Client: The target is the bifunctional sulfur carrier protein/thiazole synthase protein from Salinivirga cyanobacteriivorans, possibly one domain of it.
Target sequence: MIVNIKNITIFAEGKIKGANLKKTRRFTMKLQINHKEEQFEQNELTLYKLLEIKDLTFKRLLIRVNGKVINENEIGDTKLKDGDQLDIVRIISGG
Starting antibody Fv, each chain numbered sequentially: VH: QVQLQQSGAELVKPGASVKLSCKASGYSDTSKYFYWVKQRPGQGLEWIGEIYTDNGNTNFNEKFKSKATLTVDKSSSTAYMQLSSLTSEDSAVYYCTRGRSSDYWGQGTLVTVSA VL: DIQMTQSPASLSVSVGETVTITCRASENIYFGLAWYQQKQGKSPQLLVYAISTLADGVPSRFSGSGSGTQYSLKINSLQSEDFGSYYCQHHSENPYTFGGGTKLEIK

Here is the predicted structure of the unmutated complex.
């Protein structure tokens, strides 16, 4: 316990104040997406679910996972692991 | 365990309006959409439209654009669909769904329009 | 609008047979193809999404395949609980249309 008598530490008090407690988010997976780290609450995550979370499902996409290109029929069955590196590029149809 | 609980059956007269509800519980919010689907007795499925829970934005199948109004109460995870100017063609079971592939379906609400 | 042409409209088969149901899209629909099963008097249930991925709890005798504009749902060694109606749907662009359905009946 890090309670300091005079100045500081309200850690124990903060733990019991419902209105003043911050919600604790539990992040169980970190991914590198387009060279930026993102954290996710899910402990299991497929590429499809990642796309759903990012509102990118059913777009024309180029996707690589750890350097490997992922075809459309693989999206639903591609499981992601903590630390995976993803490149996700949306292709804008020009005709 | 995801549950979508829809409001009870409605028996209404032509020209009236009805407001249907769909409460989601246990859904992890990986998709922010509610969808609505119509099924007339003995018939197939028709997609009505969608609502995005964060901002209330809607997109409709043009066929239903003047018939249906979609709203959402984000705090209660409840979506609503109002059907206006009812005719016998609106007699159907109406489903709500969640997930981008309609992963979860409500039990359906039967609407019967009877003169 | 993208049209989904589903065939056959109905099919009479025996338990243990293999069944293939097809959907043809009028345009390329990427990976947004799903299949649903609806038993009499019940809500539809998701079987397959993203072309070929089985939803949780769906038996492995079901499989989805296809690309571009041609898609199939296959049921190997049909079981008595598999009778009912089947629908495809795309999510490529508004409206997200369903196929006309396939009613699978006991022969």
């Amino acid at each position: 316990m890090i309670v300091n008598i005079k100045n500081i530490t309200i850690f124990a008090e903060g733990k019991i104040k419902g209105a003043n407690l911050k919600k604790t988010r539990r992040f169980t997976m970190k991914l590198q997406i387009n060279h930026k780290e993102e954290q996710f609450e899910q402990n299991e995550l497929t590429l499809y679910k990642l796309l759903e979370i990012k509102d990118l499902t059913f777009k024309r996409l180029l996707i690589r996972v750890n350097g490997k290109v992922i075809n459309e029929n693989e999206i639903g069955d591609t499981k992601l692991k903590d630390g995976d590196q993803l490149d996700i590029v949306r292709i804008i149809s020009g005709g | 365990q995801v549950q979508l609980q829809q409001s009870g059956a409605e028996l209404v007269k032509p020209g009236a309006s009805v407001k249907l509800s769909c409460k989601a519980s246990g859904y992890s919010d990986t998709s922010k959409y509610f969808y609505w689907v119509k099924q007339r007795p003995g018939q197939g499925l028709e997609w009505i439209g969608e609502i995005y829970t964060d901002n209330g934005n809607t997109n409709f199948n043009e066929k239903f654009k003047s018939k249906a109004t979609l709203t959402v109460d984000k705090s209660s995870s409840t979506a609503y669909m109002q059907l206006s100017s009812l005719t016998s063609e609106d007699s159907a079971v109406y489903y709500c769904t969640r997930g981008r592939s309609s992963d979860y379906w409500g039990q359906g609400t039967l609407v019967t329009v009877s003169a | 609008d993208i049209q989904m042409t589903q065939s056959p409209a109905s099919l009479s088969v025996s338990v243990g047979e293999t069944v293939t149901i097809t959907c043809r899209a009028s345009e390329n629909i990427y990976f947004g193809l799903a299949w649903y099963q609806q038993k009499q008097g019940k809500s539809p249930q998701l079987l397959v999404y993203a072309i070929s991925t089985l939803a949780d709890g769906v038996p492995s005798r079901f499989s989805g395949s296809g690309s571009g504009t041609q898609y199939s749902l296959k049921i190997n060694s049909l079981q008595s609980e598999d009778f009912g109606s089947y629908y495809c749907q795309h999510h490529s662009e508004n409206p997200y249309t369903f196929g006309g359905g396939t009613k699978l009946e006991i022969k």

Consultant: Every structure and every effect discussed here is computed by a structural model; these are likely outcomes, and none has been verified by measurement.

Client: The first trial makes two light-chain mutations, Tyr30→Trp in CDR-L1 and Ser52→Arg in CDR-L2. What do they do?

Consultant: Together they are predicted to improve binding, so both carry forward into the parent sequence. Light-chain Tyr30 lies against target Arg60 and Glu72 and hydrogen-bonds to Arg60; Trp30 keeps the packing but drops the hydrogen bond. Light-chain Ser52 uses its side chain to hydrogen-bond to the backbone of target Asn73. Arg52 keeps that bond, adds packing against Asn73 and forms a salt bridge with target Asp77. The new charge pairing probably helps, though the pair doesn't isolate it. Some neighbouring contacts disappear, including a hydrogen bond from heavy-chain Arg100 to target Thr57.

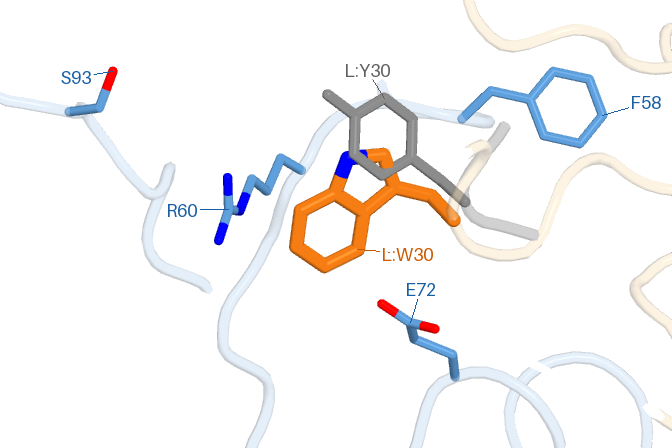
Light-chain Tyr30→Trp, with the old side chain in gray, the new one in orange and target residues Phe58, Arg60 and Glu72 in blue. Only one of the repeated predictions is pictured each time, with dashes for its possible hydrogen bonds; the description keeps to bonds found in a majority of the models.

Client: Next, heavy-chain Ser101→Val in CDR-H3 with light-chain Phe31→Leu in CDR-L1. Better or worse than the parent sequence?

Consultant: Worse: the pair is expected to reduce affinity, and the parent sequence stays as it is. Heavy-chain Ser101 hydrogen-bonds to target Tyr48, whereas Val101 gives that up and rests on target Phe58 instead. Light-chain Phe31 sits among target Tyr48, Thr57, Phe58, Glu72 and Ile75. Leu31 still reaches Tyr48, Thr57 and Ile75 but loses Phe58 and Glu72. A smaller, non-aromatic side chain may simply cover less of this surface. Heavy-chain Arg100 gains a salt bridge with target Asp55, which evidently doesn't make up the difference.

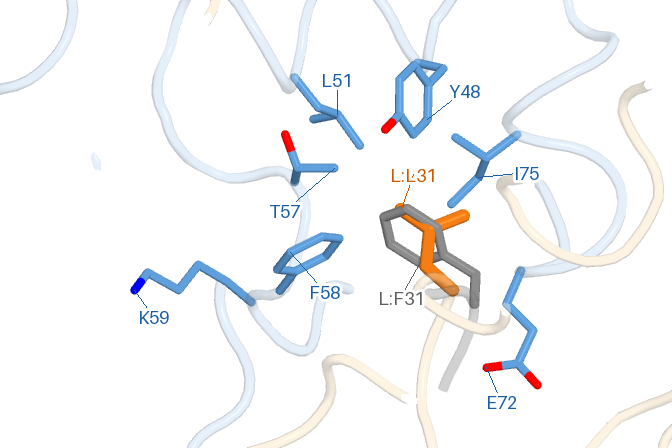
Light-chain Phe31→Leu, shown with target residues Tyr48, Thr57, Phe58, Glu72 and Ile75.

Client: Now two light-chain mutations: Trp30→Phe in CDR-L1, and Tyr96→Met in CDR-L3. What is the predicted effect?

Consultant: This trial is predicted to boost binding, and both mutations join the parent sequence. Phe30 lies against target Arg60 and Glu72 just as Trp30 does, so its own contacts show no clear gain. The visible change is at position 96, where Tyr has no steady contact with the target and Met rests against target Phe58. A flexible, greasy side chain plausibly suits that aromatic ring. Light-chain Phe31 also regains contact with target Leu51.

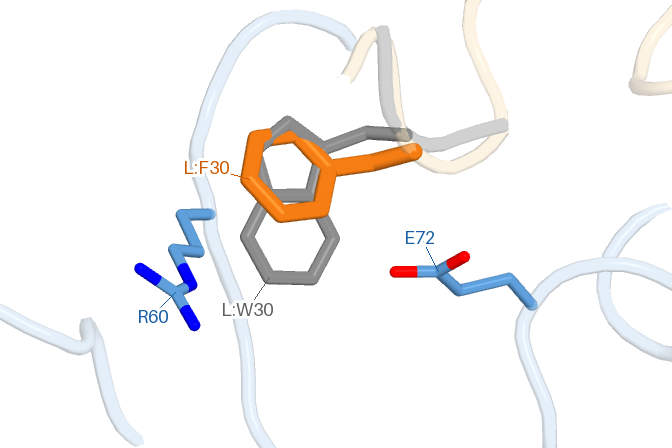
Light-chain Trp30→Phe, shown with target residues Arg60 and Glu72.

Client: Heavy-chain Thr30→Val in CDR-H1 comes with light-chain Met96→Trp. How does that pair fare?

Consultant: It is predicted to impair binding, so neither mutation is kept. Heavy-chain Thr30 packs against target Lys49 and Ile53 and hydrogen-bonds to target Glu52. Val30 is similar in size but touches only Glu52, without the hydrogen bond. Meanwhile, Trp96 loses Met96's hold on target Phe58. The likeliest reading is that a nonpolar side chain cannot satisfy Glu52, but the loss at position 96 may contribute too.

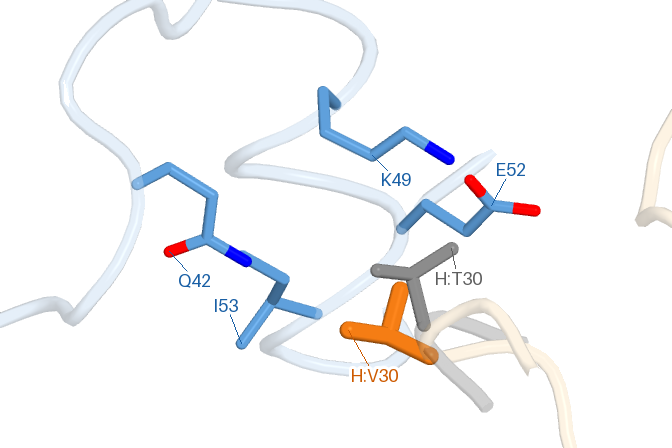
Heavy-chain Thr30→Val, shown with target residues Lys49, Glu52 and Ile53.

Client: Then heavy-chain Asn55→Asp in CDR-H2 and light-chain His91→Phe in CDR-L3. Which way does this go?

Consultant: Upward: the pair is expected to enhance affinity, and the parent sequence takes on both. Heavy-chain position 55 has no steady contact with the target before or after, so the contacts assign Asp55 no role. Light-chain His91 only grazes target Phe58, while Phe91 settles against target Tyr48. Contact between two aromatic residues is a reasonable explanation for the gain. Heavy-chain Thr30 also forms a backbone-to-backbone hydrogen bond with target Ile53.

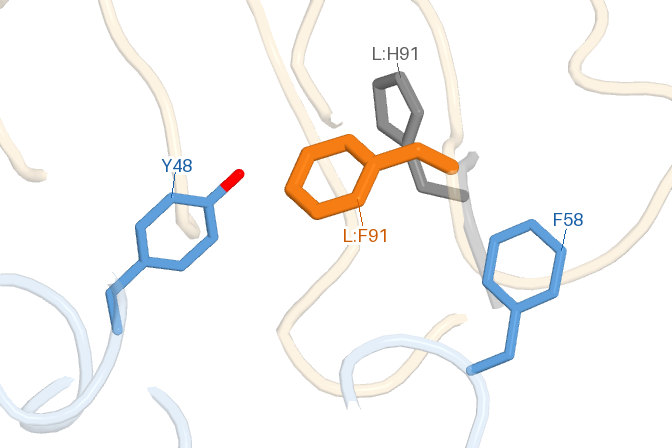
Light-chain His91→Phe, shown with target residues Tyr48 and Phe58.

Client: What about heavy-chain Asp103→Glu in CDR-H3, alongside light-chain Glu93→Gln in CDR-L3?

Consultant: These are predicted to diminish binding, and the parent sequence is unchanged. Heavy-chain Asp103 forms a salt bridge with target Lys49 while sitting uncomfortably near target Glu52, which carries the same charge. Glu103 loses the salt bridge, hydrogen-bonds to target Tyr48 and remains close to Glu52. Losing the attraction while keeping the repulsion is a plausible cause. Light-chain Glu93 has only slight contact with target Phe58, and Gln93 has none that is steady. Contacts elsewhere go as well, among them the salt bridge between heavy-chain Arg100 and target Asp55.

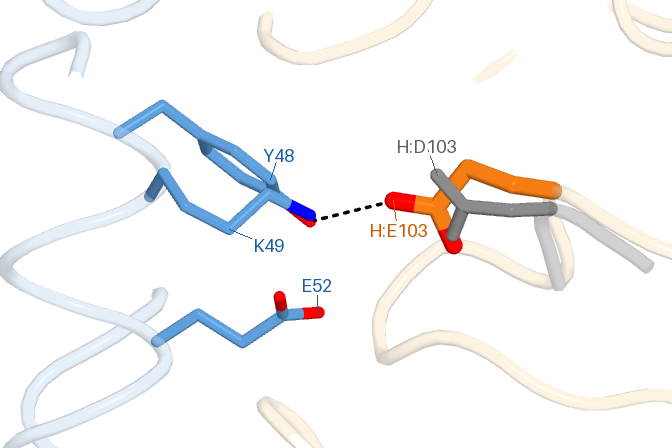
Heavy-chain Asp103→Glu, shown with target residues Tyr48, Lys49 and Glu52.

Client: Position 30 of the heavy chain comes up again, as Thr30→Leu, with light-chain Glu93→Pro. Does a larger greasy residue work there?

Consultant: Apparently not: the trial is predicted to impair binding severely, and it is set aside. In the parent sequence, heavy-chain Thr30 packs against target Lys49 and Ile53, hydrogen-bonds to Glu52 and pairs backbone to backbone with Ile53. With both mutations in place, the predicted complex is too uncertain to say what Leu30 or Pro93 touches. Leu cannot offer a side-chain hydrogen bond, which fits the result, but proline at light-chain position 93 could be equally responsible.

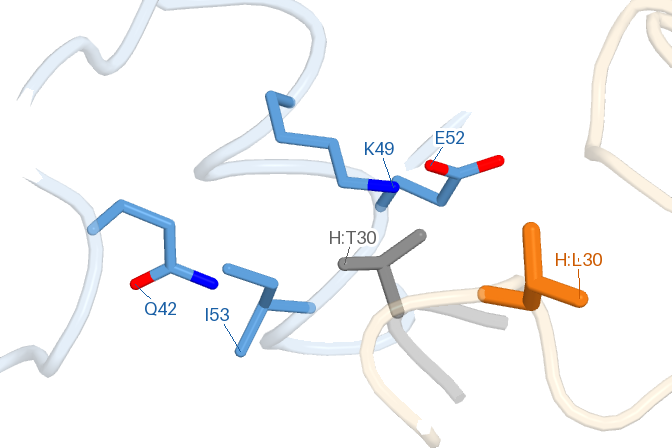
Heavy-chain Thr30→Leu, shown with target residues Lys49, Glu52 and Ile53.

Client: Heavy-chain Tyr52→Asn in CDR-H2, again with light-chain Glu93→Gln. What happens?

Consultant: Binding is predicted to be impaired, though not drastically, and the parent sequence stands. Heavy-chain Tyr52 makes only marginal contact with target Asp55, and Asn52 makes none that lasts. Gln93 likewise loses the faint touch on target Phe58. The larger changes lie elsewhere: heavy-chain Arg100 loses its salt bridge with Asp55, and light-chain Phe91 leaves target Tyr48. Swapping an aromatic ring for a small polar group may unsettle the neighbouring loops, but that is only an inference.

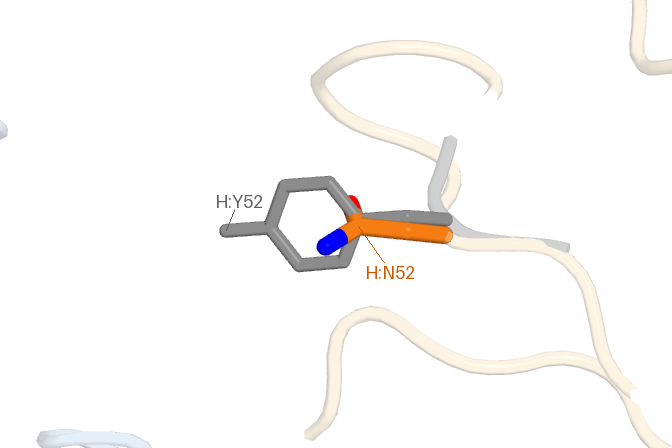
Heavy-chain Tyr52→Asn, with the old binder laid onto the new pose and no target residue close enough to be drawn.

Client: Heavy-chain Ser102→Ala in CDR-H3, once more with light-chain Glu93→Gln?

Consultant: Predicted affinity is essentially unchanged, so the parent sequence is retained. Neither Ser102 nor Ala102 has steady contact with the target, and Gln93 brushes target Phe58 much as Glu93 does. Heavy-chain Arg100 loses its packing against target Glu52 and Thr57 and its hydrogen bond to Thr57, yet the prediction hardly moves; the contacts don't explain why. The result does suggest that Glu93→Gln isn't harmful in every setting.

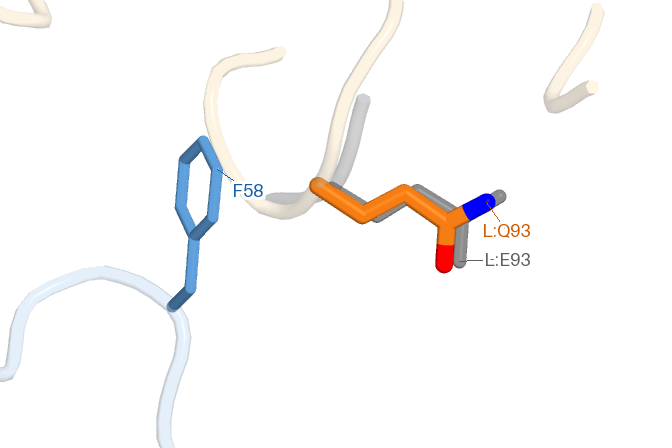
Light-chain Glu93→Gln, shown with target residue Phe58.

Client: And heavy-chain Asp29→Tyr in CDR-H1, with the same Glu93→Gln?

Consultant: Again no real change in binding is predicted, and neither mutation is adopted. Heavy-chain Asp29 has no steady contact with the target. Tyr29 reaches target Glu41, Gln42 and Ile53, but only lightly. Against that, heavy-chain Thr30 loses its backbone hydrogen bond with Ile53, and Arg100 loses its packing against Glu52. Small gains and losses may cancel out.

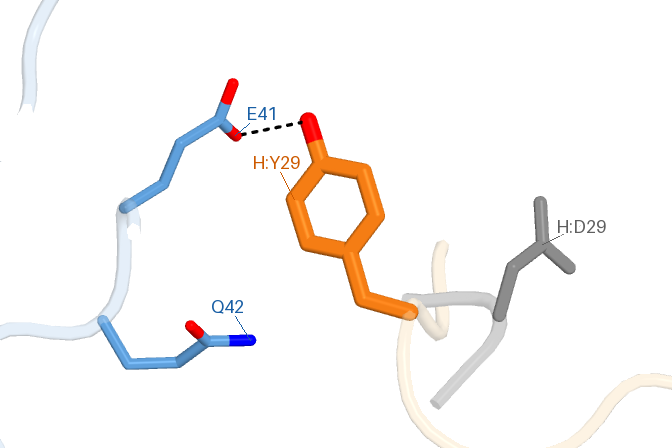
Heavy-chain Asp29→Tyr, shown with target residues Glu41 and Gln42.

Client: Back to heavy-chain position 30, now Thr30→Gln, with light-chain Glu93→Gly. Can a longer polar side chain replace Thr?

Consultant: The prediction says no: this pair is expected to reduce affinity sharply, and the parent sequence remains. Gln30 stays near target Lys49, Glu52 and Ile53 but touches them only faintly, and both of Thr30's hydrogen bonds vanish. Polarity alone therefore doesn't seem to be enough, perhaps because Gln is too long for this spot. Gly93 has no steady contact, and heavy-chain Arg100 loses its salt bridge with target Asp55, so position 30 may not bear all the blame.

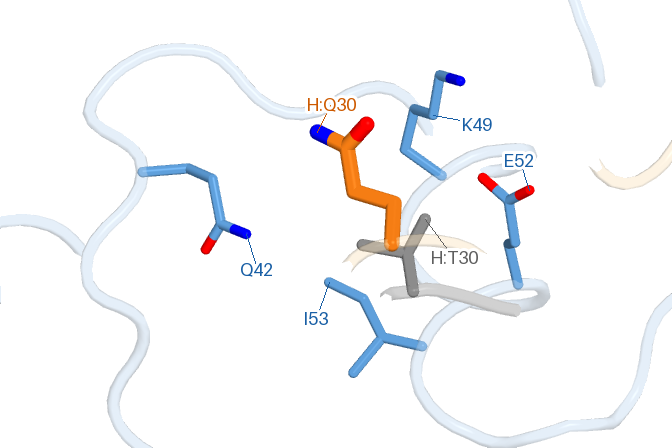
Heavy-chain Thr30→Gln, shown with target residues Lys49, Glu52 and Ile53.

Client: Then a closer relative, heavy-chain Thr30→Ser, paired with light-chain Ser92→Gly in CDR-L3?

Consultant: Even this is predicted to diminish binding greatly, and it is not kept. Ser30 preserves the hydrogen bonds to target Glu52 and Ile53 but loses the packing against Lys49 and Ile53. The methyl group that Ser lacks may matter here. Position 92 clouds the picture: Ser92 grazes target Phe58, whereas Gly92 grazes Thr57 and Lys59, and light-chain Asn94 and Met96 both come away from Phe58.

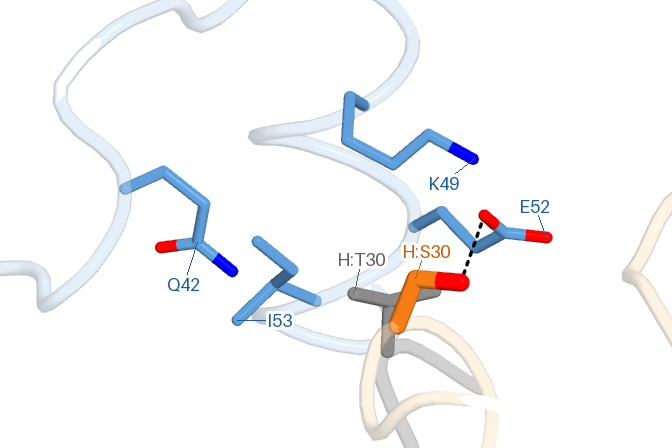
Heavy-chain Thr30→Ser, shown with target residues Lys49, Glu52 and Ile53.

Client: Next, two arginines become acidic: heavy-chain Arg100→Glu in CDR-H3 and light-chain Arg52→Glu in CDR-L2. What is expected?

Consultant: A large loss of predicted affinity, so both arginines stay. Heavy-chain Arg100 hydrogen-bonds through its backbone to target Glu52, forms a salt bridge with Asp55, hydrogen-bonds to Thr57 and packs against Glu52, Thr57 and Phe58. Light-chain Arg52 holds target Asn73 and Asp77. For the double mutant, no reliable placement emerges, so new contacts can't be read. Putting negative charges beside acidic target residues would be expected to repel.

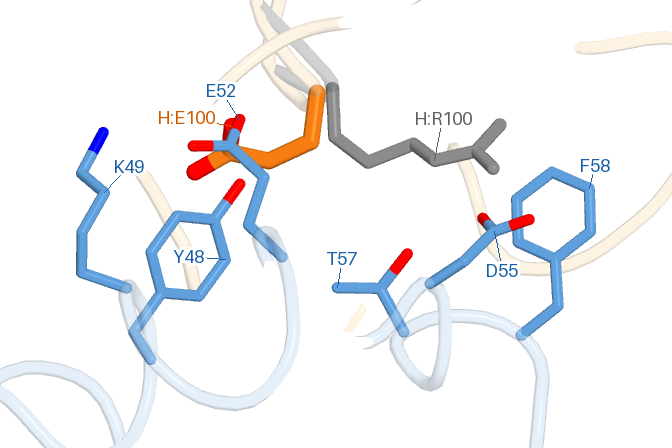
Heavy-chain Arg100→Glu, laid onto the earlier design's pose, with target residues Glu52, Asp55, Thr57 and Phe58.

Client: Heavy-chain Tyr52→His and light-chain Ala50→Pro, both in second CDRs?

Consultant: This pair is predicted to impair binding heavily, leaving the parent sequence in place. Heavy-chain Tyr52 has just a slight touch on target Asp55, while light-chain Ala50 packs against target Tyr48. The mutant complex is predicted too vaguely to show what replaces either contact. Proline restricts the backbone, which might disturb CDR-L2, but the trial can't separate that from the change to His.

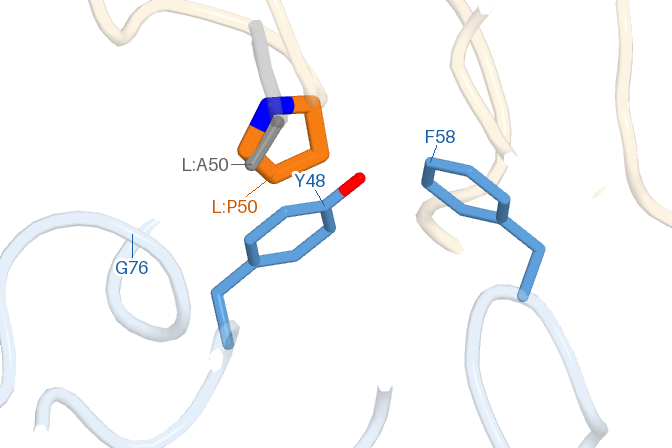
Light-chain Ala50→Pro, shown with target residues Tyr48, Phe58 and Gly76.

Client: In the light chain, Phe30→Tyr and Arg52→Ser bring back both starting residues. Does the parent sequence need the newer ones?

Consultant: It seems to need at least one of them, since the reversal is predicted to diminish binding by a wide margin. Tyr30 still rests on target Glu72 but no longer on Arg60. Ser52 hydrogen-bonds to target Asp77, yet the salt bridge and the contacts with Asn73 are gone. Losing a positive charge beside Asp77 is a likely contributor. Heavy-chain Arg100 also gives up its salt bridge with target Asp55.

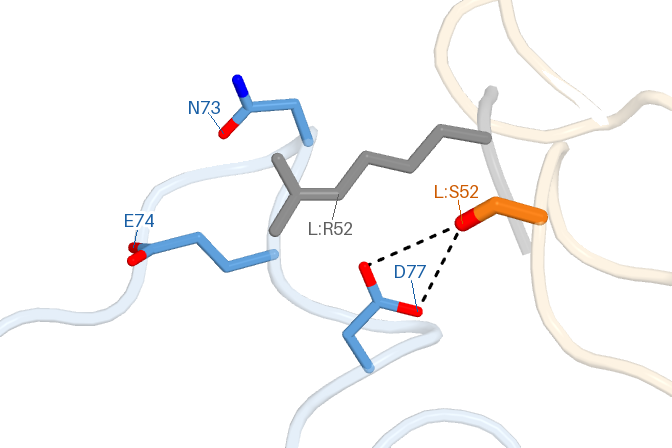
Light-chain Arg52→Ser, shown with target residues Asn73, Glu74 and Asp77.

Client: Two more in CDR-L2: light-chain Ala50→Ile and Thr53→Arg. Could bulk and extra charge help?

Consultant: The prediction is a steep drop in affinity, and the parent sequence keeps Ala50 and Thr53. Ala50 packs against target Tyr48; Thr53 rests on Gly76 and hydrogen-bonds to Asp77. No dependable arrangement is predicted for the mutant, so the contacts can't say which change hurts. Both side chains are much larger than those they replace, and crowding is one possibility.

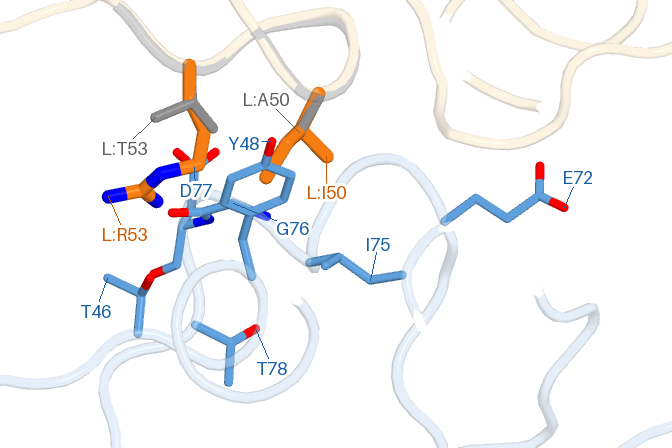
Light-chain Thr53→Arg and Ala50→Ile, laid onto the earlier design's pose, with target residues Tyr48, Gly76 and Asp77.

Client: Heavy-chain Arg100→Met with light-chain Phe30→Asn?

Consultant: Binding is predicted to suffer badly, and neither mutation is taken up. Met100 has no charge to pair with target Asp55, and Asn30 lacks the ring that Phe30 lays against target Arg60 and Glu72. The complex is again too uncertain to reveal any new contacts. Loss of charge at position 100 is a sensible suspect, but not an isolated one.

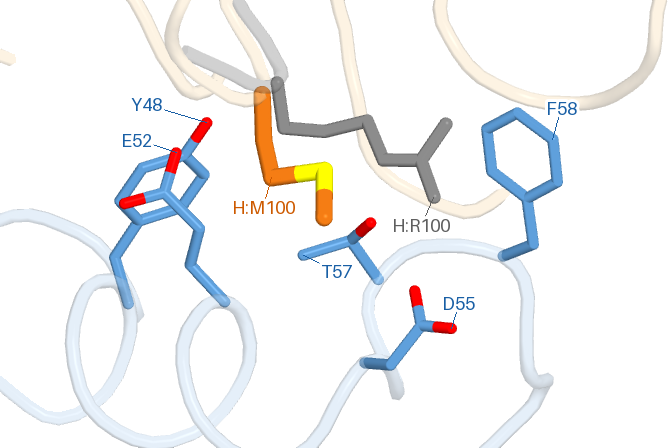
Heavy-chain Arg100→Met, laid onto the earlier design's pose, with target residues Glu52, Asp55, Thr57 and Phe58.

Client: Heavy-chain Thr53→Pro in CDR-H2, with light-chain Arg52→Ser?

Consultant: This too is expected to reduce affinity strongly, so the parent sequence holds. Heavy-chain position 53 has no steady contact with the target in either form. Light-chain Ser52 keeps the hydrogen bond to the backbone of target Asn73 but loses the packing there and the salt bridge with Asp77. The whole binder also shifts, and heavy-chain Ser31 and light-chain Ala50 lose their contacts with Glu52 and Tyr48. The missing charge probably matters, though Pro53 may cause some of the shift.

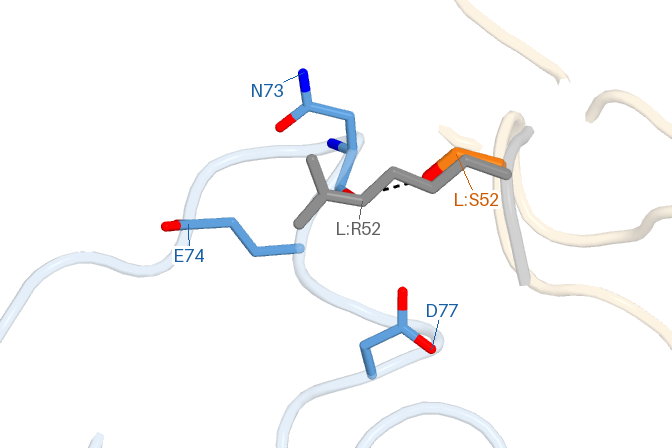
Light-chain Arg52→Ser, shown with target residues Asn73, Glu74 and Asp77.

Client: Which design comes out on top?

Consultant: The one formed when heavy-chain Asn55→Asp and light-chain His91→Phe join the parent sequence. It also carries light-chain Phe30, Arg52 and Met96, and its predicted binding is far better than that of the starting antibody.
Final design: VH: QVQLQQSGAELVKPGASVKLSCKASGYSDTSKYFYWVKQRPGQGLEWIGEIYTDDGNTNFNEKFKSKATLTVDKSSSTAYMQLSSLTSEDSAVYYCTRGRSSDYWGQGTLVTVSA VL: DIQMTQSPASLSVSVGETVTITCRASENIFFGLAWYQQKQGKSPQLLVYAIRTLADGVPSRFSGSGSGTQYSLKINSLQSEDFGSYYCQHFSENPMTFGGGTKLEIK

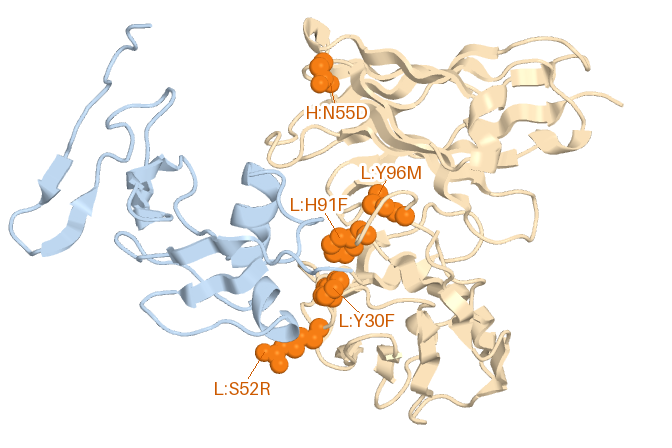
The whole final complex, with the target in pale blue, the binder in pale orange and the side chains that differ from the start as orange spheres.

Client: So what does this target want from a binder?

Consultant: The predictions favor positive charge facing its acidic residues. Heavy-chain Arg100 serves Glu52 and Asp55, and light-chain Arg52 serves Asp77; every trial that replaces either one is predicted to lose heavily, though always with a second mutation present. Acidic replacements there are best avoided. Heavy-chain Asp103 is a special case, because it has target Lys49 to pair with.

Heavy-chain position 30 favors Thr, which is small and both polar and greasy. Val, Leu, Gln and Ser all fare worse, again in pairs.

Around target Tyr48 and Phe58, the predictions favor greasy or aromatic light-chain residues: Phe31, Phe91 and Met96. Phe30 suits Arg60 and Glu72, and an aromatic residue seems preferable there. Light-chain Ala50 and Thr53 are best left small, and heavy-chain Ser101 should keep its polar link to Tyr48.

Heavy-chain positions 29 and 102 look tolerant. Light-chain Glu93 appears to accept Gln in some settings, while Pro and Gly there appear only in trials with large predicted losses, so they remain doubtful choices.